# Shaping a minibinder against a YqcC family protein

A phenylalanine, set in a loop among acidic residues, was the landmark of this site on a YqcC family protein from Oceanospirillales. Facing it was a 91-residue minibinder. All structures here were computed, and every verdict on binding was a prediction from a modelled interface, not a measurement.

Target sequence: MTTGRNHISMLLVDLRVEMERLDLWSEHYPSEEAMASVEPFAVDTMDLEQWLQFFFIARLQAILDAQAPLPASCEIAPYAEQRFQDRADTTNLIRIIQKIDAAVTESK

Starting binder: SAEAAYNFGFPRAGSDLYYYYQQRMLRLVERLIRRYDRELGNKMRRALEEARRETERALEDFRAGRISMKSLIARLLDIAEKLRKAREAAQ

Modelled complex:
């Protein structure tokens, strides 16, 4: 139990570090309207990297901090692969996302 | 719940929620096209036409078995993003 959650926590750190390396980490917080999106990935209001930073990482870290139940599934990689398909330097970013998807989904 | 599924990406493949997710994404793209056409039609005409063509192409590829349902949904997300960016540029 804790080993799986510790692994997820480490992967979230890896994700942030890689996003910073790629200059995809922002100091500018999205508007309340953007954060209120009900659409998948908030795709109508923000980029995937903004959703990762301000929605996904924050929410999953809060779940881990509260020791709350993990979500039943997590799958971001298919959209990330499509989003970054023409950007060759994102191979490691995609690998980290794939690991997070697997770790959350398998941790039951 | 459907809200929880959206909070962590795609729902589990093969579930009832997964098929609703595909339909929700198609409807989202259609809604964005209609809304942006109404708001900014002439200013976005190329982007709106391209979104329609890309949606038709993605559906054709899916029906022909060239891409998976997962890839179809990812392409629809990409189309929605491109529409948003075009709207931002046209404002």
């Amino acid at each position: 139990m804790t080993t799986g959650r510790n692994h997820i926590s480490m992967l979230l750190v890896d994700l942030r570090v890689e996003m910073e390396r790629l200059d995809l980490w922002s100091e500018h917080y999205p508007s309340e309207e953007a954060m209120a999106s009900v659409e998948p990935f908030a795709v109508d209001t923000m980029d995937l990297e903004q959703w990762l930073q301000f929605f996904f990482i924050a929410r999953l870290q809060a779940i881990l901090d509260a020791q709350a139940p993990l979500p039943a599934s997590c799958e971001i990689a298919p959209y990330a692969e499509q989003r970054f398909q023409d950007r060759a330097d994102t191979t490691n970013l995609i690998r980290i996302i794939q690991k997070i998807d697997a770790a959350v989904t398998e941790s039951k | 719940s459907a809200e929880a599924a959206y909070n962590f990406g795609f729902p589990r493949a093969g579930s009832d929620l997964y098929y609703y997710y595909q339909q929700r994404m198609l409807r989202l793209v259609e809604r964005l096209i209609r809304r942006y056409d109404r708001e900014l039609g002439n200013k976005m005409r190329r982007a709106l036409e391209e979104a329609r063509r890309e949606t038709e192409r993605a559906l054709e590829d899916f029906r022909a078995g060239r891409i998976s349902m997962k890839s179809l949904i990812a392409r629809l997300l990409d189309i929605a993003e491109k529409l948003r960016k075009a709207r931002e540029a046209a404002q």

That phenylalanine, target F41, lay against both the binder's N-terminal loop and its helix 2, while binder helix 1 met target V38, E39 and P40. Each variant was made from the running best, and mutated positions always refer to the binder.

## Variant 1

The mutations were F to L at position 8 and L to Q at position 77. Binder F8, in the loop, had occupied a pocket including target F56, L60, I63 and P71, while binder L77, in helix 2, had touched target F41, V43 and Y79.

The predicted loss was large. No reliable binding pose emerged, perhaps because two hydrophobic anchors were disturbed at once.

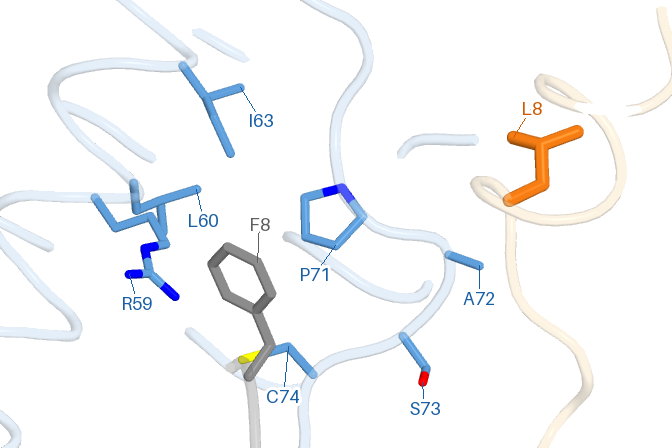
F to L at position 8 is overlaid on the earlier pose, with the old side chain gray, the new one orange and target residues, including L60, I63 and P71, blue. Throughout, dashed lines are the polar contacts of just the one model drawn; the text goes by what most predictions agree on, which may be fewer bonds.

## Variant 2

This variant combined F to M at position 10, R to A at position 31 and R to K at position 75. Binder F10 had rested on target F41, E75 and P78, R31 had formed a salt bridge with target E39, and R75 had grazed target Q82.

Together they were predicted to weaken binding. M10 and K75 kept the same partners, so the lost salt bridge or aromatic ring was the likelier cause.

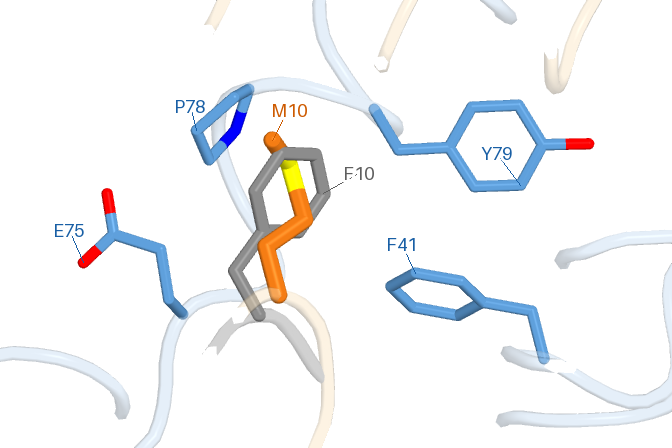
F to M at position 10 is shown with target F41, E75 and P78.

## Variant 3

Next came N to D at position 7 and D to L at position 78. Binder N7 had lacked a lasting contact, and D78 had leaned on target Q82.

The pair was expected to help and became the running best. D7 hydrogen-bonded to target S73, and L78 reached target R83 as well as Q82. Either a steadier loop or wider packing could explain the gain.

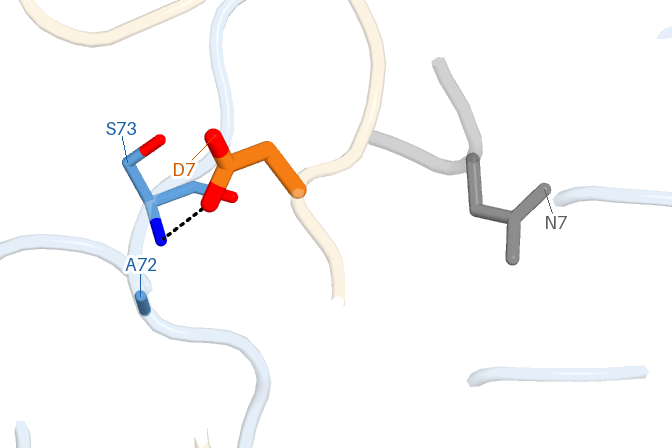
N to D at position 7 appears with target A72 and S73.

## Variant 4

F to Y at position 8 accompanied E to H at position 81. Binder F8 had filled its pocket. E81 had bonded to target Y79 and formed a salt bridge with target R83, but lay near the like-charged target D47.

A predicted gain made this the running best. Y8 kept most pocket contacts and the backbone hydrogen bond to target E75, while H81 settled against target D47 and R83. Relief of charge repulsion was plausible, though neither mutation was tested alone.

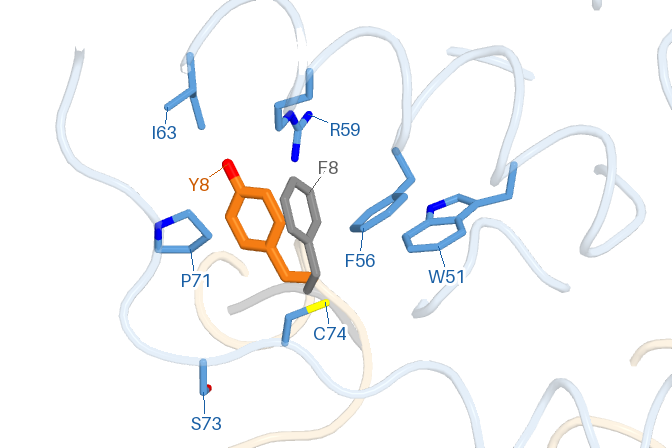
F to Y at position 8 is drawn with target F56, R59, I63 and P71.

## Variant 5

The mutations were Y to R at position 8, L to I at position 77 and H to Y at position 81. Binder Y8 had held the pocket, L77 the patch around target F41, and H81 target D47 and R83.

Binding was predicted to weaken sharply. The pose shifted: R8 lay by target S37 and F55, binder F10 moved toward the vacated pocket, I77 lost target V43, and Y81 lost target R83. A charge probably suited the largely nonpolar pocket poorly.

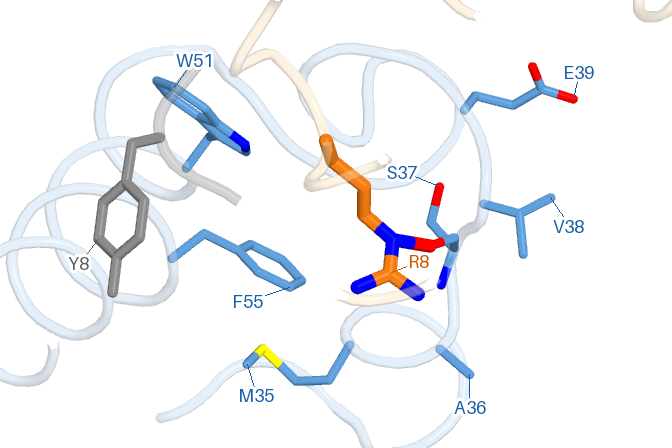
Y to R at position 8 is shown with target S37, W51 and F55.

## Variant 6

R to I at position 31 was paired with K to Q at position 85. The old residues had formed salt bridges with target E39 and D47, respectively.

This was expected to hurt greatly. I31 made no lasting contact and binder Q85 only brushed target D47, suggesting that this acidic loop favored positively charged partners.

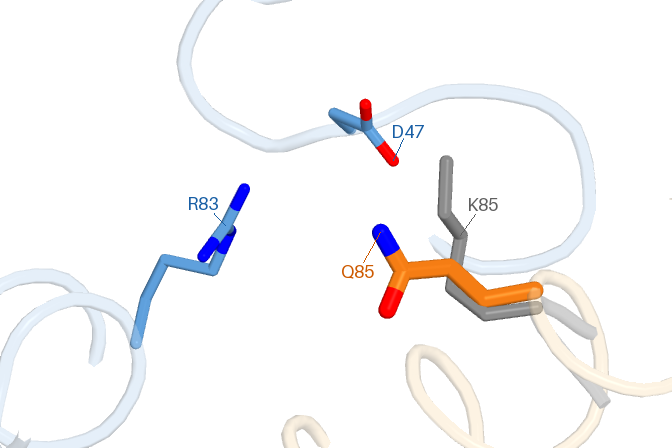
K to Q at position 85 appears with target D47 and R83.

## Variant 7

This variant carried F to S at position 10, R to S at position 12 and R to A at position 24. Binder F10 had covered target F41 and P78, R12 had bonded to the backbone of target A72, and R24 had engaged target V38, E39 and P40.

The result was a predicted loss. S10 made only a backbone hydrogen bond to target S73, and S12 and A24 had no stable partners. The short side chains presumably gave up both packing and charge pairing.

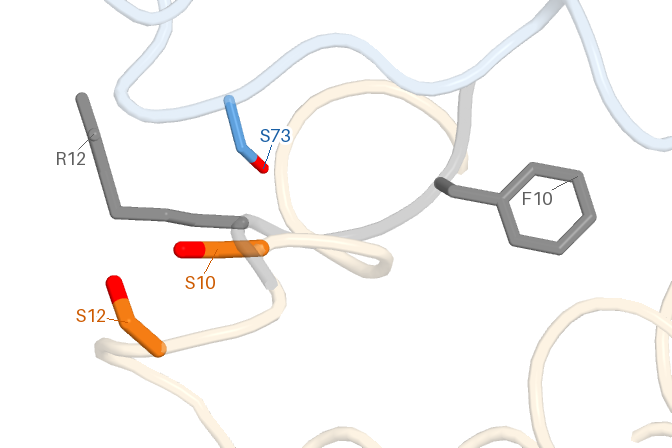
F to S at position 10 and R to S at position 12 are shown with target S73.

## Variant 8

Helix 2 received L to I at position 77 and A to M at position 80. Both old residues had touched target V43, with L77 also meeting target F41 and Y79.

A large predicted loss followed, and the binder could not be placed reliably. Isoleucine's branching near the backbone or methionine's extra bulk may have spoiled a close fit.

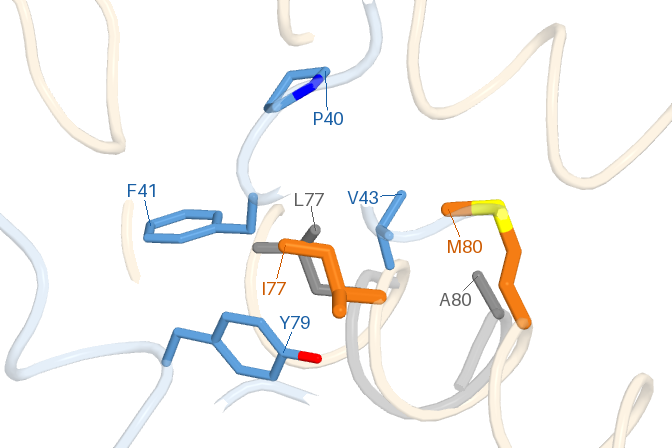
L to I at position 77 and A to M at position 80 appear with target F41, V43 and Y79.

## Variant 9

The mutations were F to M at position 10, L to F at position 28 and R to L at position 84. Binder F10 had touched target F41, and L28 target E39. R84 had bonded to the backbone of target V43 and M46 and paired with target D47.

These were predicted to weaken binding severely. L84 could make none of those polar bonds, M10 lost target F41, and binder R31 lost its salt bridge. F28 added target D44, apparently too little to compensate.

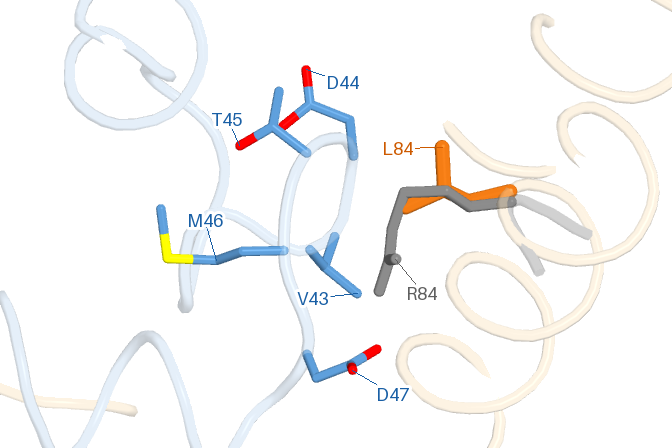
R to L at position 84 is drawn with target V43 through D47.

## Variant 10

Y to W at position 8 came with K to M at position 70. Binder Y8 had sat in the pocket, and K70 had paired with target E75 while lying against target P78.

They were expected to hurt badly. In a shifted pose, W8 touched only target R59, M70 met target W51, F56 and P71, and binder F10 lost its usual partners. An oversized ring, the missing salt bridge or both may have displaced the binder.

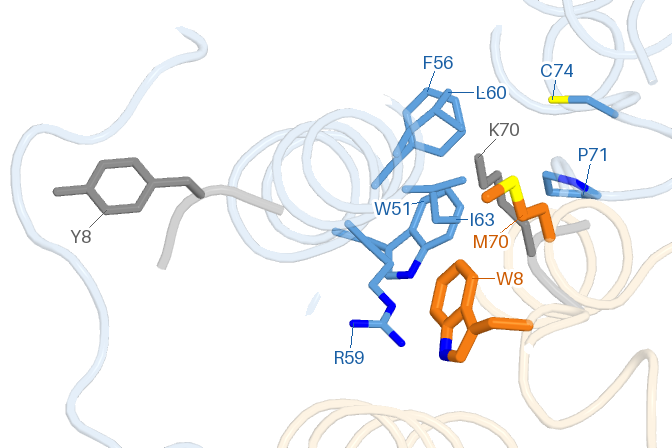
Y to W at position 8 and K to M at position 70 appear with target W51, F56, R59 and P71.

## Variant 11

This variant joined Y to E at position 8, Y to D at position 18 and L to F at position 77. Binder Y8 and L77 had occupied their hydrophobic sites, while Y18 had skimmed target E75.

Binding was predicted to weaken. The pose moved, leaving E8 with just a backbone hydrogen bond to target R59, although F77 added target L48. As with arginine, the pocket seemed to reject a charge.

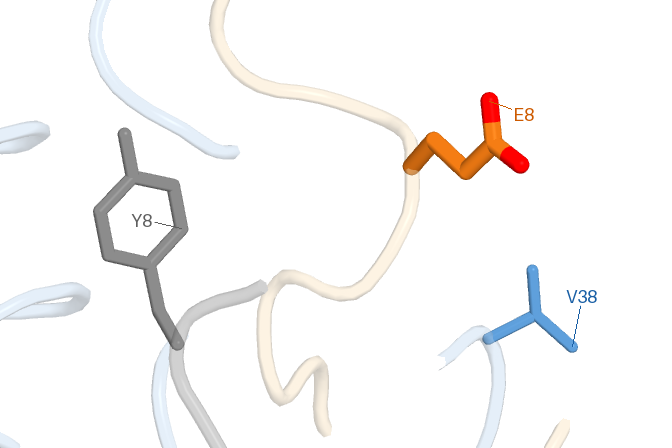
Y to E at position 8 is shown with target V38.

## Variant 12

The loop received D to A at position 7 and R to S at position 12. In the running best, D7 had formed a salt bridge with target R59, and R12 had bonded to target A72.

Predicted binding was essentially unchanged. A7 grazed target P71 and S73, and S12 hydrogen-bonded to target S73. The old bonds appeared dispensable, or the new one offset them.

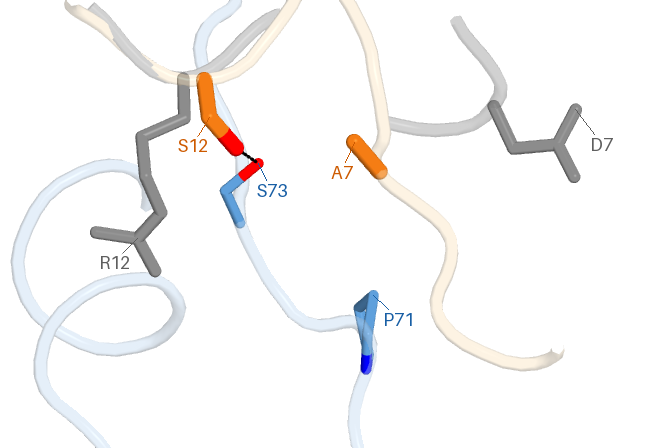
D to A at position 7 and R to S at position 12 are drawn with target P71 and S73.

## Variant 13

R to Y at position 12 accompanied L to K at position 77. Binder R12 had reached target A72, and L77 had nestled among target F41, V43 and Y79.

The predicted loss was steep, with no dependable pose. Since position 12 had tolerated serine, burying a charge at position 77 was the stronger suspect.

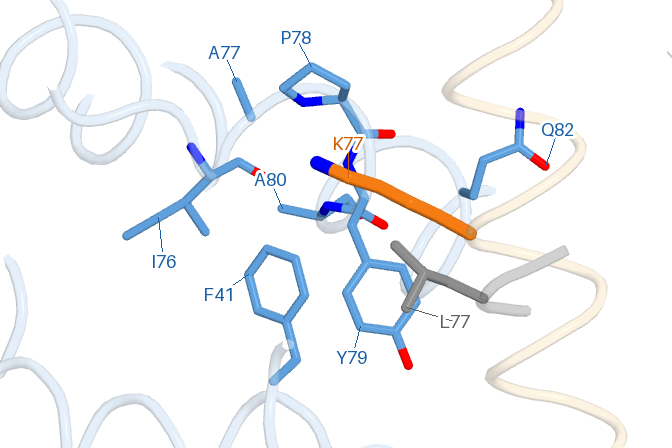
L to K at position 77 is overlaid on the earlier pose with target F41, P78 and Y79.

## Variant 14

The mutations were F to V at position 10, R to E at position 75 and H to I at position 81. Binder F10 had contacted target F41, E75 and P78, R75 had brushed target Q82, and H81 had met target D47 and R83.

This set was expected to hurt considerably. V10 lost target F41, P78 and the backbone bond to target E75, while I81 turned to target V43 and Y79. Position 75 stayed marginal, so lost loop packing seemed a likelier contributor.

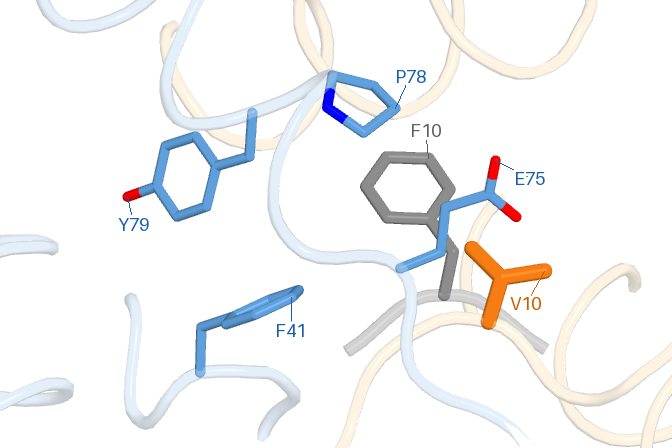
F to V at position 10 appears with target F41, E75 and P78.

## Variant 15

This variant combined D to Y at position 7, M to A at position 69 and S to K at position 71. Binder D7 had paired with target R59, while M69 and S71 had lacked stable contacts.

It was predicted to strengthen binding and became the running best. Y7 and K71 touched the target only lightly, and A69 had no regular partner. However, binder Y6 now bonded to the backbone of target P69 and lay against target L70 and P71, so the benefit may have come indirectly, through a resettled loop.

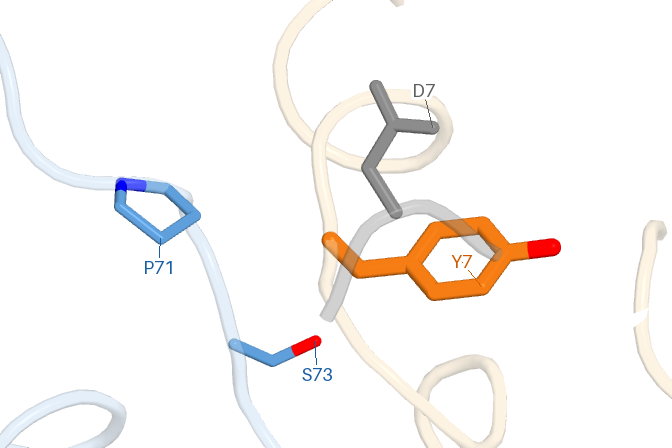
D to Y at position 7 is shown with target P71 and S73.

## Variant 16

R to G at position 75 was paired with L to R at position 77. Binder R75 had skimmed target Q82, and L77 had covered the hydrophobic patch.

A heavy predicted loss resulted, without a trustworthy pose. Arginine probably suited the patch as poorly as lysine and glutamine, and glycine may also have loosened the helix.

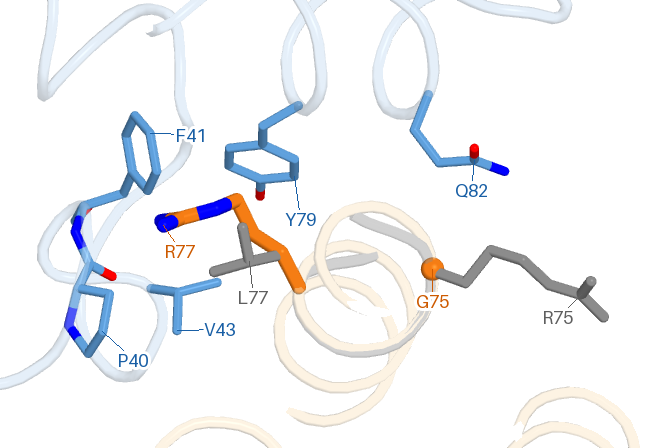
L to R at position 77 and R to G at position 75 are overlaid on the earlier pose with target F41, V43, Y79 and Q82.

## Variant 17

The mutations were R to L at position 12, L to W at position 32 and L to F at position 77. Binder R12 had bonded to target A72, L32 had grazed target D44, and L77 had held the patch.

Together they were predicted to weaken binding. L12 met target E75, W32 met target V43 and D44, and F77 added target L48, but binder Y6 lost its hold on target P69 through P71. Added bulk may have cost the loop its fit.

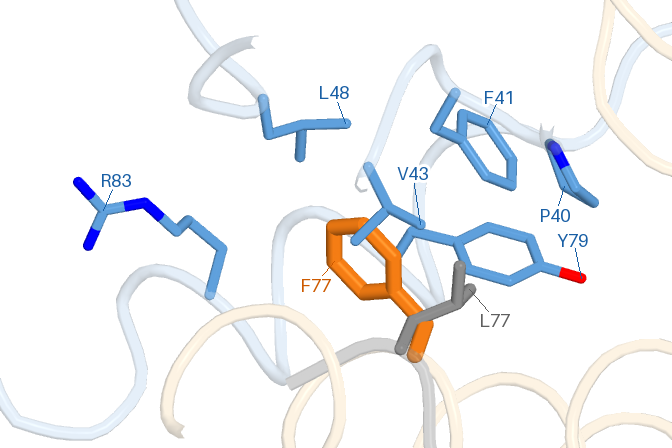
L to F at position 77 is drawn with target F41, V43, L48 and Y79.

## The overall best and what the target favored

Variant 15 was the overall best, a large predicted gain over the start. It carried Y7, Y8, A69, K71, L78 and H81.

Final binder: SAEAAYYYGFPRAGSDLYYYYQQRMLRLVERLIRRYDRELGNKMRRALEEARRETERALEDFRAGRISAKKLIARLLLIAHKLRKAREAAQ

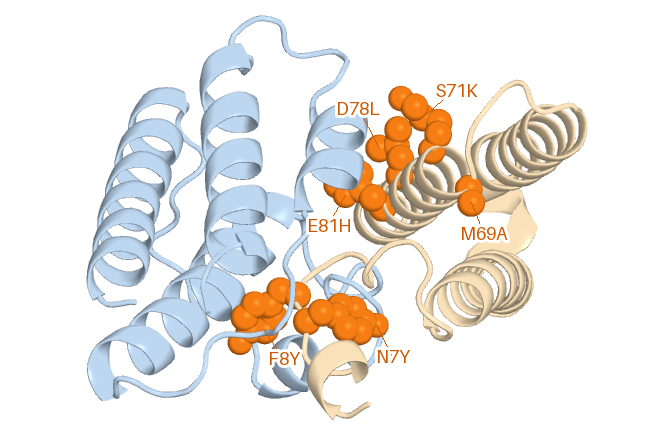
The final complex shows the target in pale blue and the binder in pale orange, with side chains that differ from the start as orange spheres.

Because mutations always came in groups, preferences at single positions remained inferences. The predictions favored three hydrophobic anchors on the binder: tyrosine or phenylalanine at position 8 for the pocket by target F56 and P71, phenylalanine at 10 against target F41 and P78, and leucine at 77 against target F41, V43 and Y79.

Around these, they favored positive partners for the target's acids: binder R24 and R31 for target E39, K70 for target E75, and R84 and K85 for target D47. Replacing the binder's acids at 78 and 81 with leucine and histidine accompanied predicted gains, and position 7 accepted varied side chains. The predictions argued against charged or oversized residues at 8, nonaromatic ones at 10, polar or differently shaped ones at 77, and removal of the salt bridges to the target's acidic loop.